# A minibinder on the face of PTS glucose transporter subunit IIA

The surface this binder covers is a patch of strands and loops on PTS glucose transporter subunit IIA from Priestia. Phenylalanine, methionine, leucine and histidine side chains lie across it, with polar and charged groups along its border. The binder is a small helical protein of 64 residues.

Target sequence: MNDTTLESAFKLPFDGYIVPLEGVPDAVFSSKMMGDGFAIEPTNNTLVSPINGEVVSIFPTKHAIGLKTDQGLELLIHVGLETVNLNGKGFTCLIKEGEKVTQGTPLLKIDLNYIKENAKSLVTPIIFTNLSEHNQIQLLKTGYNEQGITNIIELVSKKQ

Starting binder sequence: SDPNFDAEGFVRAFARMLPRDHRIIRKLGPDDVDTLPPPLLAVLRTFAGPDDNIRRVLAVAAAQ

This is the structural model for those sequences.
């Protein structure tokens, strides 16, 4: 039973409130100019890998991490909004570029109160950056959900 | 500006995760910040922050 559909191959990487990407108060993300996905407002302080794969990029301020799934999908996790301006404060990186990860591998510790007090928002976009133009992300759950659950997103054909 | 800003690290991460935008910025220089198309400037601000950091990013990318 090696189901590699995104429903089973993606686990929620935080406890928190799932929101559609269009509800993110930052046009860079909500306009989908960087790709399709969703966002979560975290309620716990540990980001874990949603996928099995590898860490392909860590921005120097540690507010954004790029991952690649074993199936070749690439995603960007951008913790909070305008959090680049924190210059790494409030973030502790637990992995290195090139490191293999599995679902649940800790990636970052974050200081929720620090981010809430010093940045625009805790809302955390999760964006697939290399989707085919024929595909999009369908969000299957919203509202509060626990870290590690499946059936969050589905890869669907745009068609039309 | 932040003298500890790791412009080389940002250019490396940018090239890996945002290759289309990286191809554009490597043709630019630090004086081009004030004339960037608004969508590209918004992306650069998201990942590099203030304009002084962006000038450093453009300088590093142009030197490649």
């Amino acid at each position: 039973m090696n189901d590699t559909t995104l429903e089973s191959a993606f686990k929620l990487p935080f406890d928190g409130y799932i929101v559609p990407l269009e509800g993110v108060p930052d046009a860079v993300f909500s306009s989908k100019m960087m790709g399709d996905g969703f966002a979560i407002e975290p309620t716990n302080n540990t980001l874990v890998s949603p996928i099995n794969g590898e860490v392909v990029s860590i921005f120097p301020t540690k507010h954004a991490i790029g991952l690649k799934t074993d199936q070749g999908l690439e995603l960007l996790i951008h913790v909070g909004l305008e959090t680049v301006n924190l210059n790494g404060k409030g973030f502790t990186c637990l992995i290195k570029e090139g490191e293999k990860v599995t679902q649940g591998t800790p990636l970052l510790k974050i200081d929720l109160n620090y981010i809430k007090e010093n940045a625009k928002s805790l809302v955390t976009p999760i964006i697939f950056t290399n989707l085919s133009e024929h595909n999009q992300i369908q969000l299957l759950k919203t509202g509060y959900n626990e870290q590690g659950i499946t059936n969050i997103i589905e890869l669907v054909s745009k068609k039309q | 500006s932040d003298p500890n800003f790791d412009a080389e690290g940002f250019v490396r991460a940018f090239a890996r995760m945002l290759p289309r935008d990286h191809r554009i910025i490597r043709k630019l220089g630090p004086d081009d910040v004030d004339t960037l198309p608004p969508p590209l400037l918004a992306v650069l601000r998201t990942f590099a922050g203030p304009d002084d950091n962006i000038r450093r990013v453009l300088a590093v990318a142009a030197a490649q």

Every structure and every shift in binding here comes from computation, not measurement. Each mutant is made from the incumbent, the best design so far, and compared with it. Changes are always in the binder, and they carry forward only when their mutant becomes the incumbent.

## Helix 1 and its flanking loops

Binder A13 rests on target F59, while binder V43, in helix 3, grazes target V28 and M33. After A13Q and V43L, how well does this mutant bind?

About as well as before, by prediction, so the incumbent stays. Q13 hydrogen-bonds to target S57, E97 and the I58 backbone, and L43 reaches target M34. Binder F10 loses target P60 and T61, which may offset those gains.

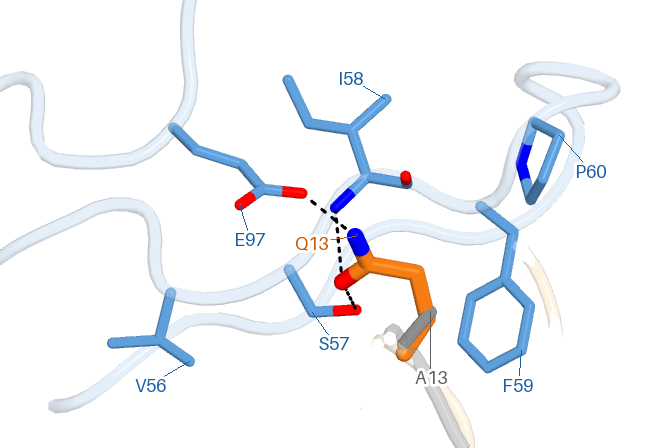
A13Q beside target S57, I58, F59 and E97, with the old side chain gray, the new one orange and target residues blue. Each close-up shows one of several predicted models, with close polar atoms joined by dashes; some don't hold up in repeat predictions, and the text doesn't count them.

Binder R16 lies against target V56 and S57, near the like-charged K68, and forms a salt bridge with E74. Does R16S, together with A13V over target F59, improve binding?

No, predicted binding is worse. V13 touches target S57 and F59, while S16 makes only a hydrogen bond to S57. Losing arginine's long reach may be the cost, but the two changes cannot be separated.

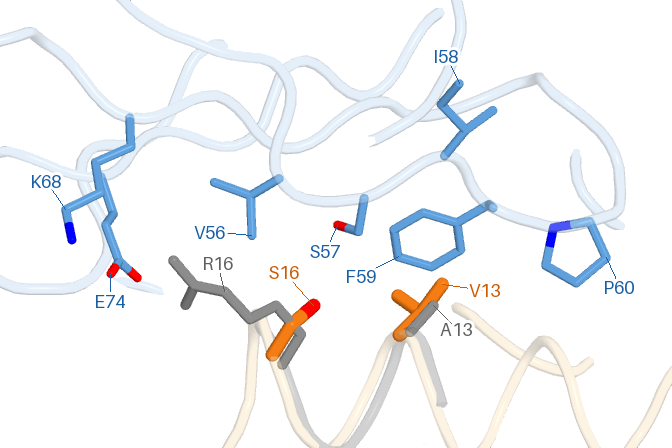
R16S and A13V with target V56, S57, F59, K68 and E74.

Binder D6 sits in a loop against target P60. Is it true or false that D6S alters binding very little?

False; computed binding deteriorates. S6 still touches target P60, and the contacts do not explain the decline.

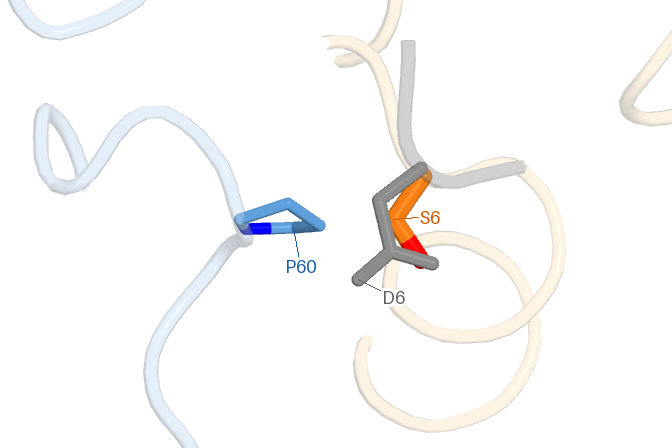
D6S next to target P60.

Binder L18, in the loop after helix 1, leans on target M34. How does binding fare after L18F?

It is predicted to improve, and this mutant becomes the incumbent. F18 keeps target M34 and adds L76, while binder M17 gains target F59. The larger ring probably covers this nonpolar patch more fully.

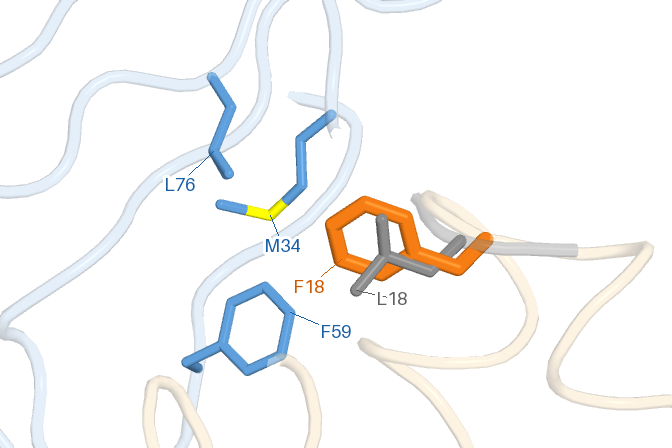
L18F among target M34, F59 and L76.

## Helix 3 and its surroundings

Binder F47, in helix 3, nestles among target M34, F59, A64, L76 and H78. Does F47Q make the binder hold more tightly?

No, it is expected to bind worse. Of those partners, Q47 retains only M34. A polar amide likely suits this largely hydrophobic site poorly, since burying it costs hydrogen bonds with water.

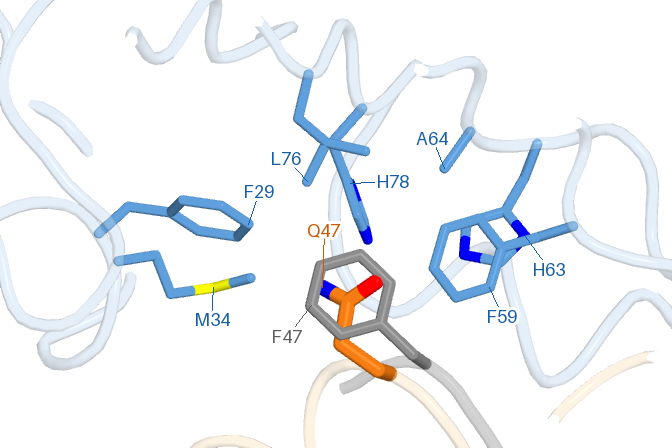
F47Q with target M34, F59, A64, L76 and H78.

Binder A42, in helix 3, just brushes target V28, and binder P50, in the following loop, just brushes target N85. Is it true that A42I with P50Y makes little difference?

It is not; modelled binding weakens. Both larger side chains settle against those same partners, but binder R12 loses its salt bridge to target E97 and binder T46 leaves target H78. Added bulk at the edge may disturb the fit elsewhere.

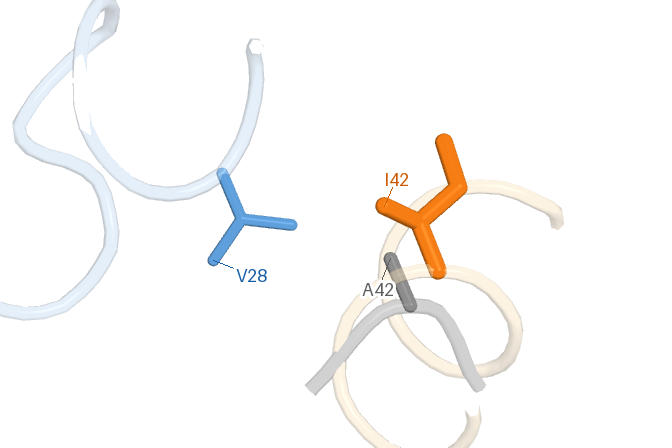
A42I beside target V28.

Binder F47 occupies the site lined by target M34, F59 and L76, and binder loop residue G49 skims target V84 and N85. How well does a mutant with F47R and G49A bind?

Far less well, the prediction says, and no reliable bound arrangement emerges. Placing a charge among hydrophobic side chains is the likely problem, though losing glycine's backbone freedom could contribute.

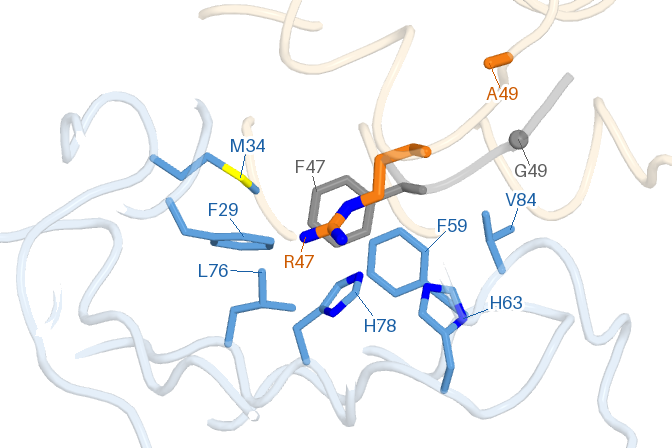
F47R and G49A with target M34, F59, L76, H78 and V84.

Binder G9, in helix 1, scarcely reaches target P60, and binder V43 now rests on target M34. Do G9N and V43R strengthen binding?

No, computed binding falls. N9 meets target P60 as binder D6 loses it. R43 keeps target M34 and hydrogen-bonds to the M33 backbone. Crowding near the proline or charge beside the methionines could be responsible.

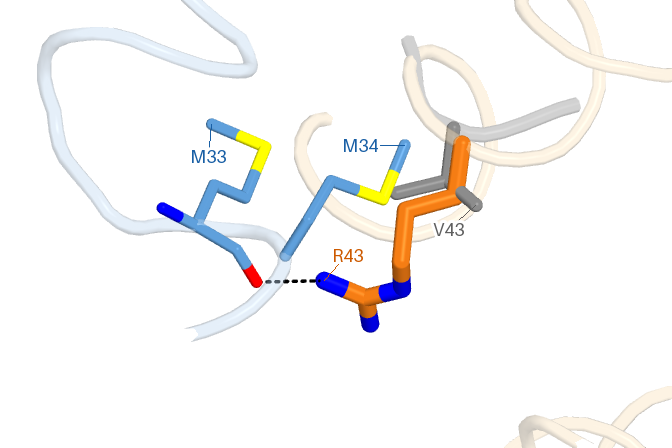
V43R beside target M33 and M34.

Binder D21, in helix 2, has no lasting target contact, whereas binder F47 touches target M34, F59, A64, L76 and H78. Is it true or false that D21Q with F47L leaves binding much the same?

False; predicted binding improves, and both changes join L18F in the incumbent. L47 touches only target M34 and F59, but binder M17 and F18 both gain target T129. The improvement comes even though binder R16 loses its salt bridge to target E74. A smaller, still hydrophobic side chain may let its neighbours settle closer, although removing the D21 charge may also matter.

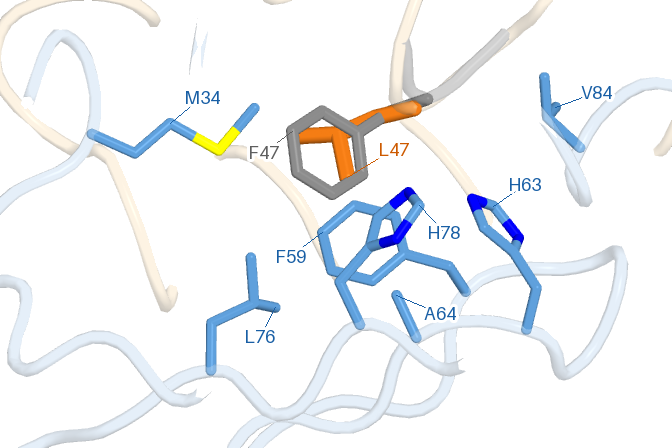
F47L among target M34, F59, A64, L76 and H78.

## Around target M34 and V84

Binder F18 now lies across target M34 and T129. What happens to binding after F18N?

It is predicted to become far weaker. N18 makes no lasting contact, and binder M17 loses target V56. A short polar side chain apparently cannot replace the ring's hydrophobic surface.

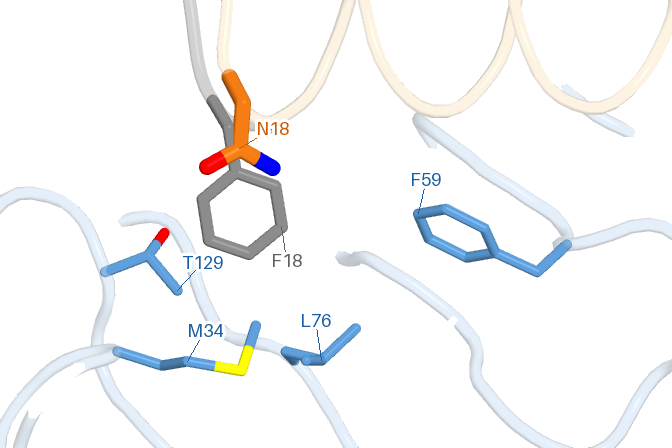
F18N with target M34, F59, L76 and T129.

Binder A48, in helix 3, only grazes target V84. Does A48V give better binding?

No, modelled binding stays about the same, and the incumbent remains. V48 still only grazes target V84, so its extra carbons probably bury little surface. Contacts elsewhere show both gains and losses.

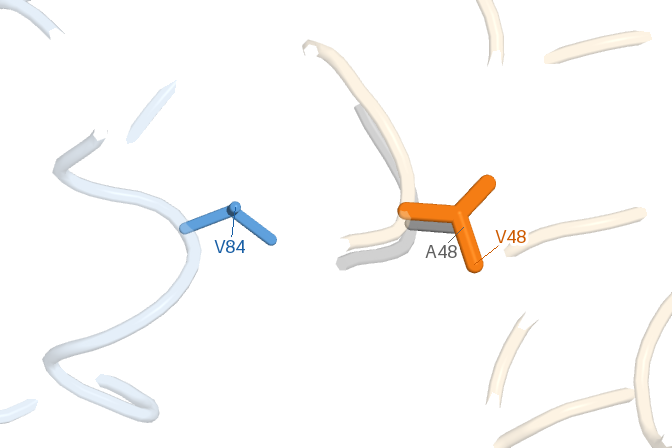
A48V near target V84.

Binder V43 sits against target M34. Is it true that V43I has very little effect?

True, as computed, so valine stays. I43 touches target M33 as well as M34, but the added contact seems too minor to matter.

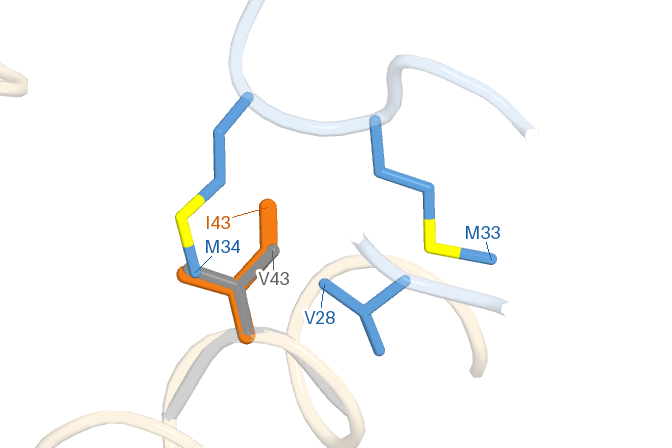
V43I with target V28, M33 and M34.

## The target's strands

Binder M17, in helix 1, stretches over target V56, S57, F59, G66, L76 and T129. After M17F, how well does the mutant bind?

The expectation is about as well as before, and the incumbent holds. F17 trades target S57 and F59 for E74 and L75, while binder T46 and L47 lose target M34. The gains and losses plausibly cancel.

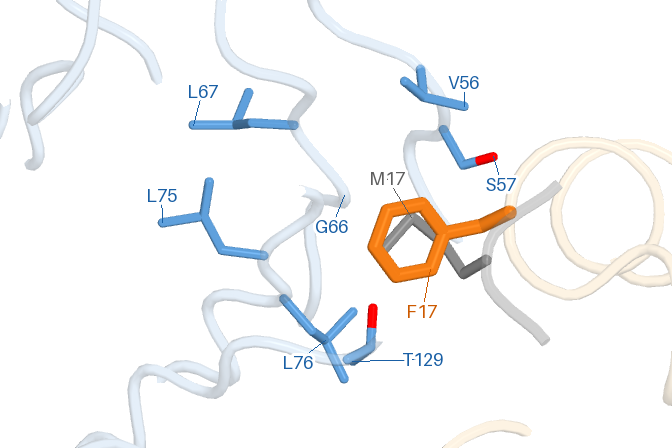
M17F over target V56, G66, L75, L76 and T129.

Binder M17 covers that same stretch, including target G66 and L76. Does M17W tighten binding?

No, predicted binding is far worse. W17 reaches target L67, E74 and L75 and hydrogen-bonds to S57, yet it loses L76, and binder F18 loses target T129. The indole may be too bulky to seat comfortably, though the contacts alone do not explain so large a drop.

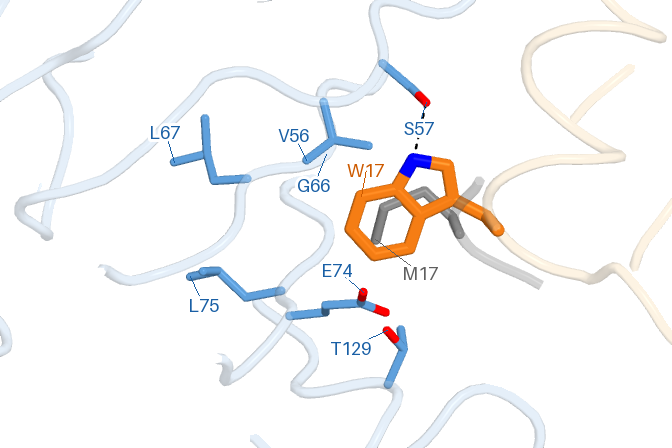
M17W over target S57, G66, L67, E74 and L75.

Binder F18 touches target M34 and T129. Binder T46, in helix 3, touches target F29, M34 and H78 and makes a backbone hydrogen bond to H63. Is it true or false that F18L with T46S hardly alters binding?

True, in this prediction, and neither change is kept. L18 holds the same partners, while S46 exchanges threonine's nonpolar contacts for hydrogen bonds to target H78. Those bonds, and a restored salt bridge from binder R16 to target E74, may compensate for the smaller side chains.

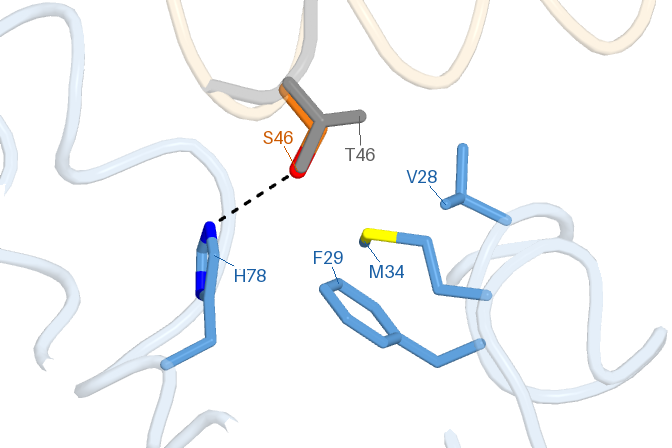
T46S with target V28, F29, M34 and H78.

Binder R16 now touches target V56, and binder M17 spans the strands from target V56 to L76. How does binding fare with R16N and M17A?

Computed binding is about level, so the incumbent stays. N16 hydrogen-bonds to the backbone of target V56, and A17 touches only target F59. Methionine's broad contact may contribute less than it appears to, or the asparagine may make up the difference.

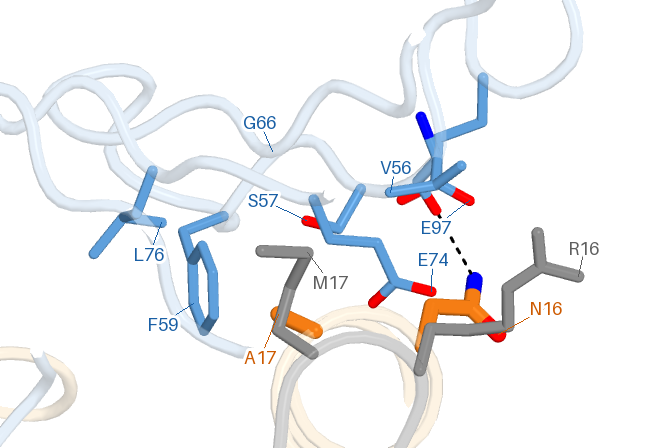
M17A and R16N with target V56, S57, F59, G66 and L76.

## The rim and the centre

Binder F5, in the loop before helix 1, lightly brushes target P60. Does F5Y improve binding?

Yes, predicted binding goes up, and F5Y enters the incumbent. Y5 now rests against target P60. Aromatic rings stack well on proline, which may explain the gain; the new hydroxyl shows no hydrogen bond to the target.

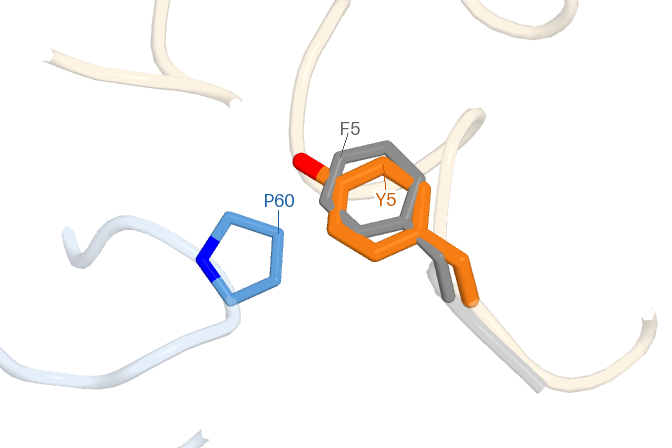
F5Y beside target P60.

Binder R45, in helix 3, makes only glancing contact with target V84. Is it true that R45M matters very little?

True; modelled binding is much the same, and arginine stays. M45 is equally peripheral, which suggests that the interface does not rely on this charge.

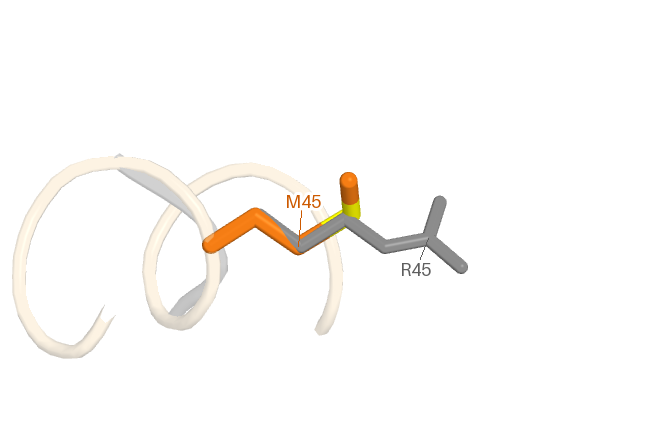
R45M, with no target residue close enough to draw.

Binder F18 still lies on target M34 and T129, and binder T46 still meets target F29, M34, H63 and H78. With Y5 now present, how well does a mutant with F18L and T46S bind?

Far less well than the incumbent, by prediction. The binder shifts, leaving L18 just brushing target S57 and S46 without a lasting partner. Binder Y5 loses target P60, and binder R12 loses its salt bridge to target E97. The same pair is tolerated alongside F5, so its effect seems to depend on the rest of the sequence, for reasons the contacts do not reveal.

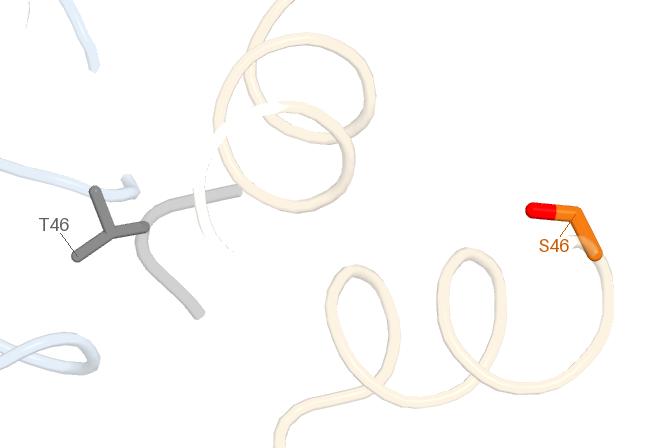
T46S, with the old binder laid onto the new pose and no target residue close enough to draw.

## The interface as a whole

The best design carries F5Y, L18F, D21Q and F47L. It is predicted to bind far better than the start, and its interface is modelled with confidence.

Final binder sequence: SDPNYDAEGFVRAFARMFPRQHRIIRKLGPDDVDTLPPPLLAVLRTLAGPDDNIRRVLAVAAAQ

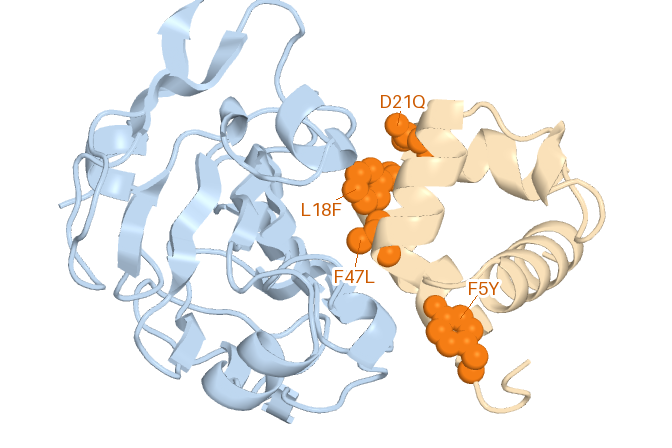
The final complex, with the target pale blue, the binder pale orange and the side chains from F5Y, L18F, D21Q and F47L as orange spheres.

The predictions favor a hydrophobic centre over target M34 and F59. Binder position 18 does best with phenylalanine, and position 47 with leucine, although leucine is introduced only together with D21Q. Position 43 accepts valine, isoleucine or leucine. Threonine is the safer choice at 46, against target F29 and H78, because shrinking 18 and 46 together can dislodge the modelled binder.

Around that centre, they favor binder Y5 and D6 beside target P60. Binder F10, A13 and F14 cover target F59, and binder R12 and R16 pair with target E97, though none of these is tested alone. Binder position 17 tolerates methionine, phenylalanine or, alongside R16N, alanine.

The predictions argue against asparagine at binder position 18, polar or charged side chains at 47, and tryptophan at 17. Extra contacts alone are a poor guide, since several mutants gain them with no improvement in predicted binding.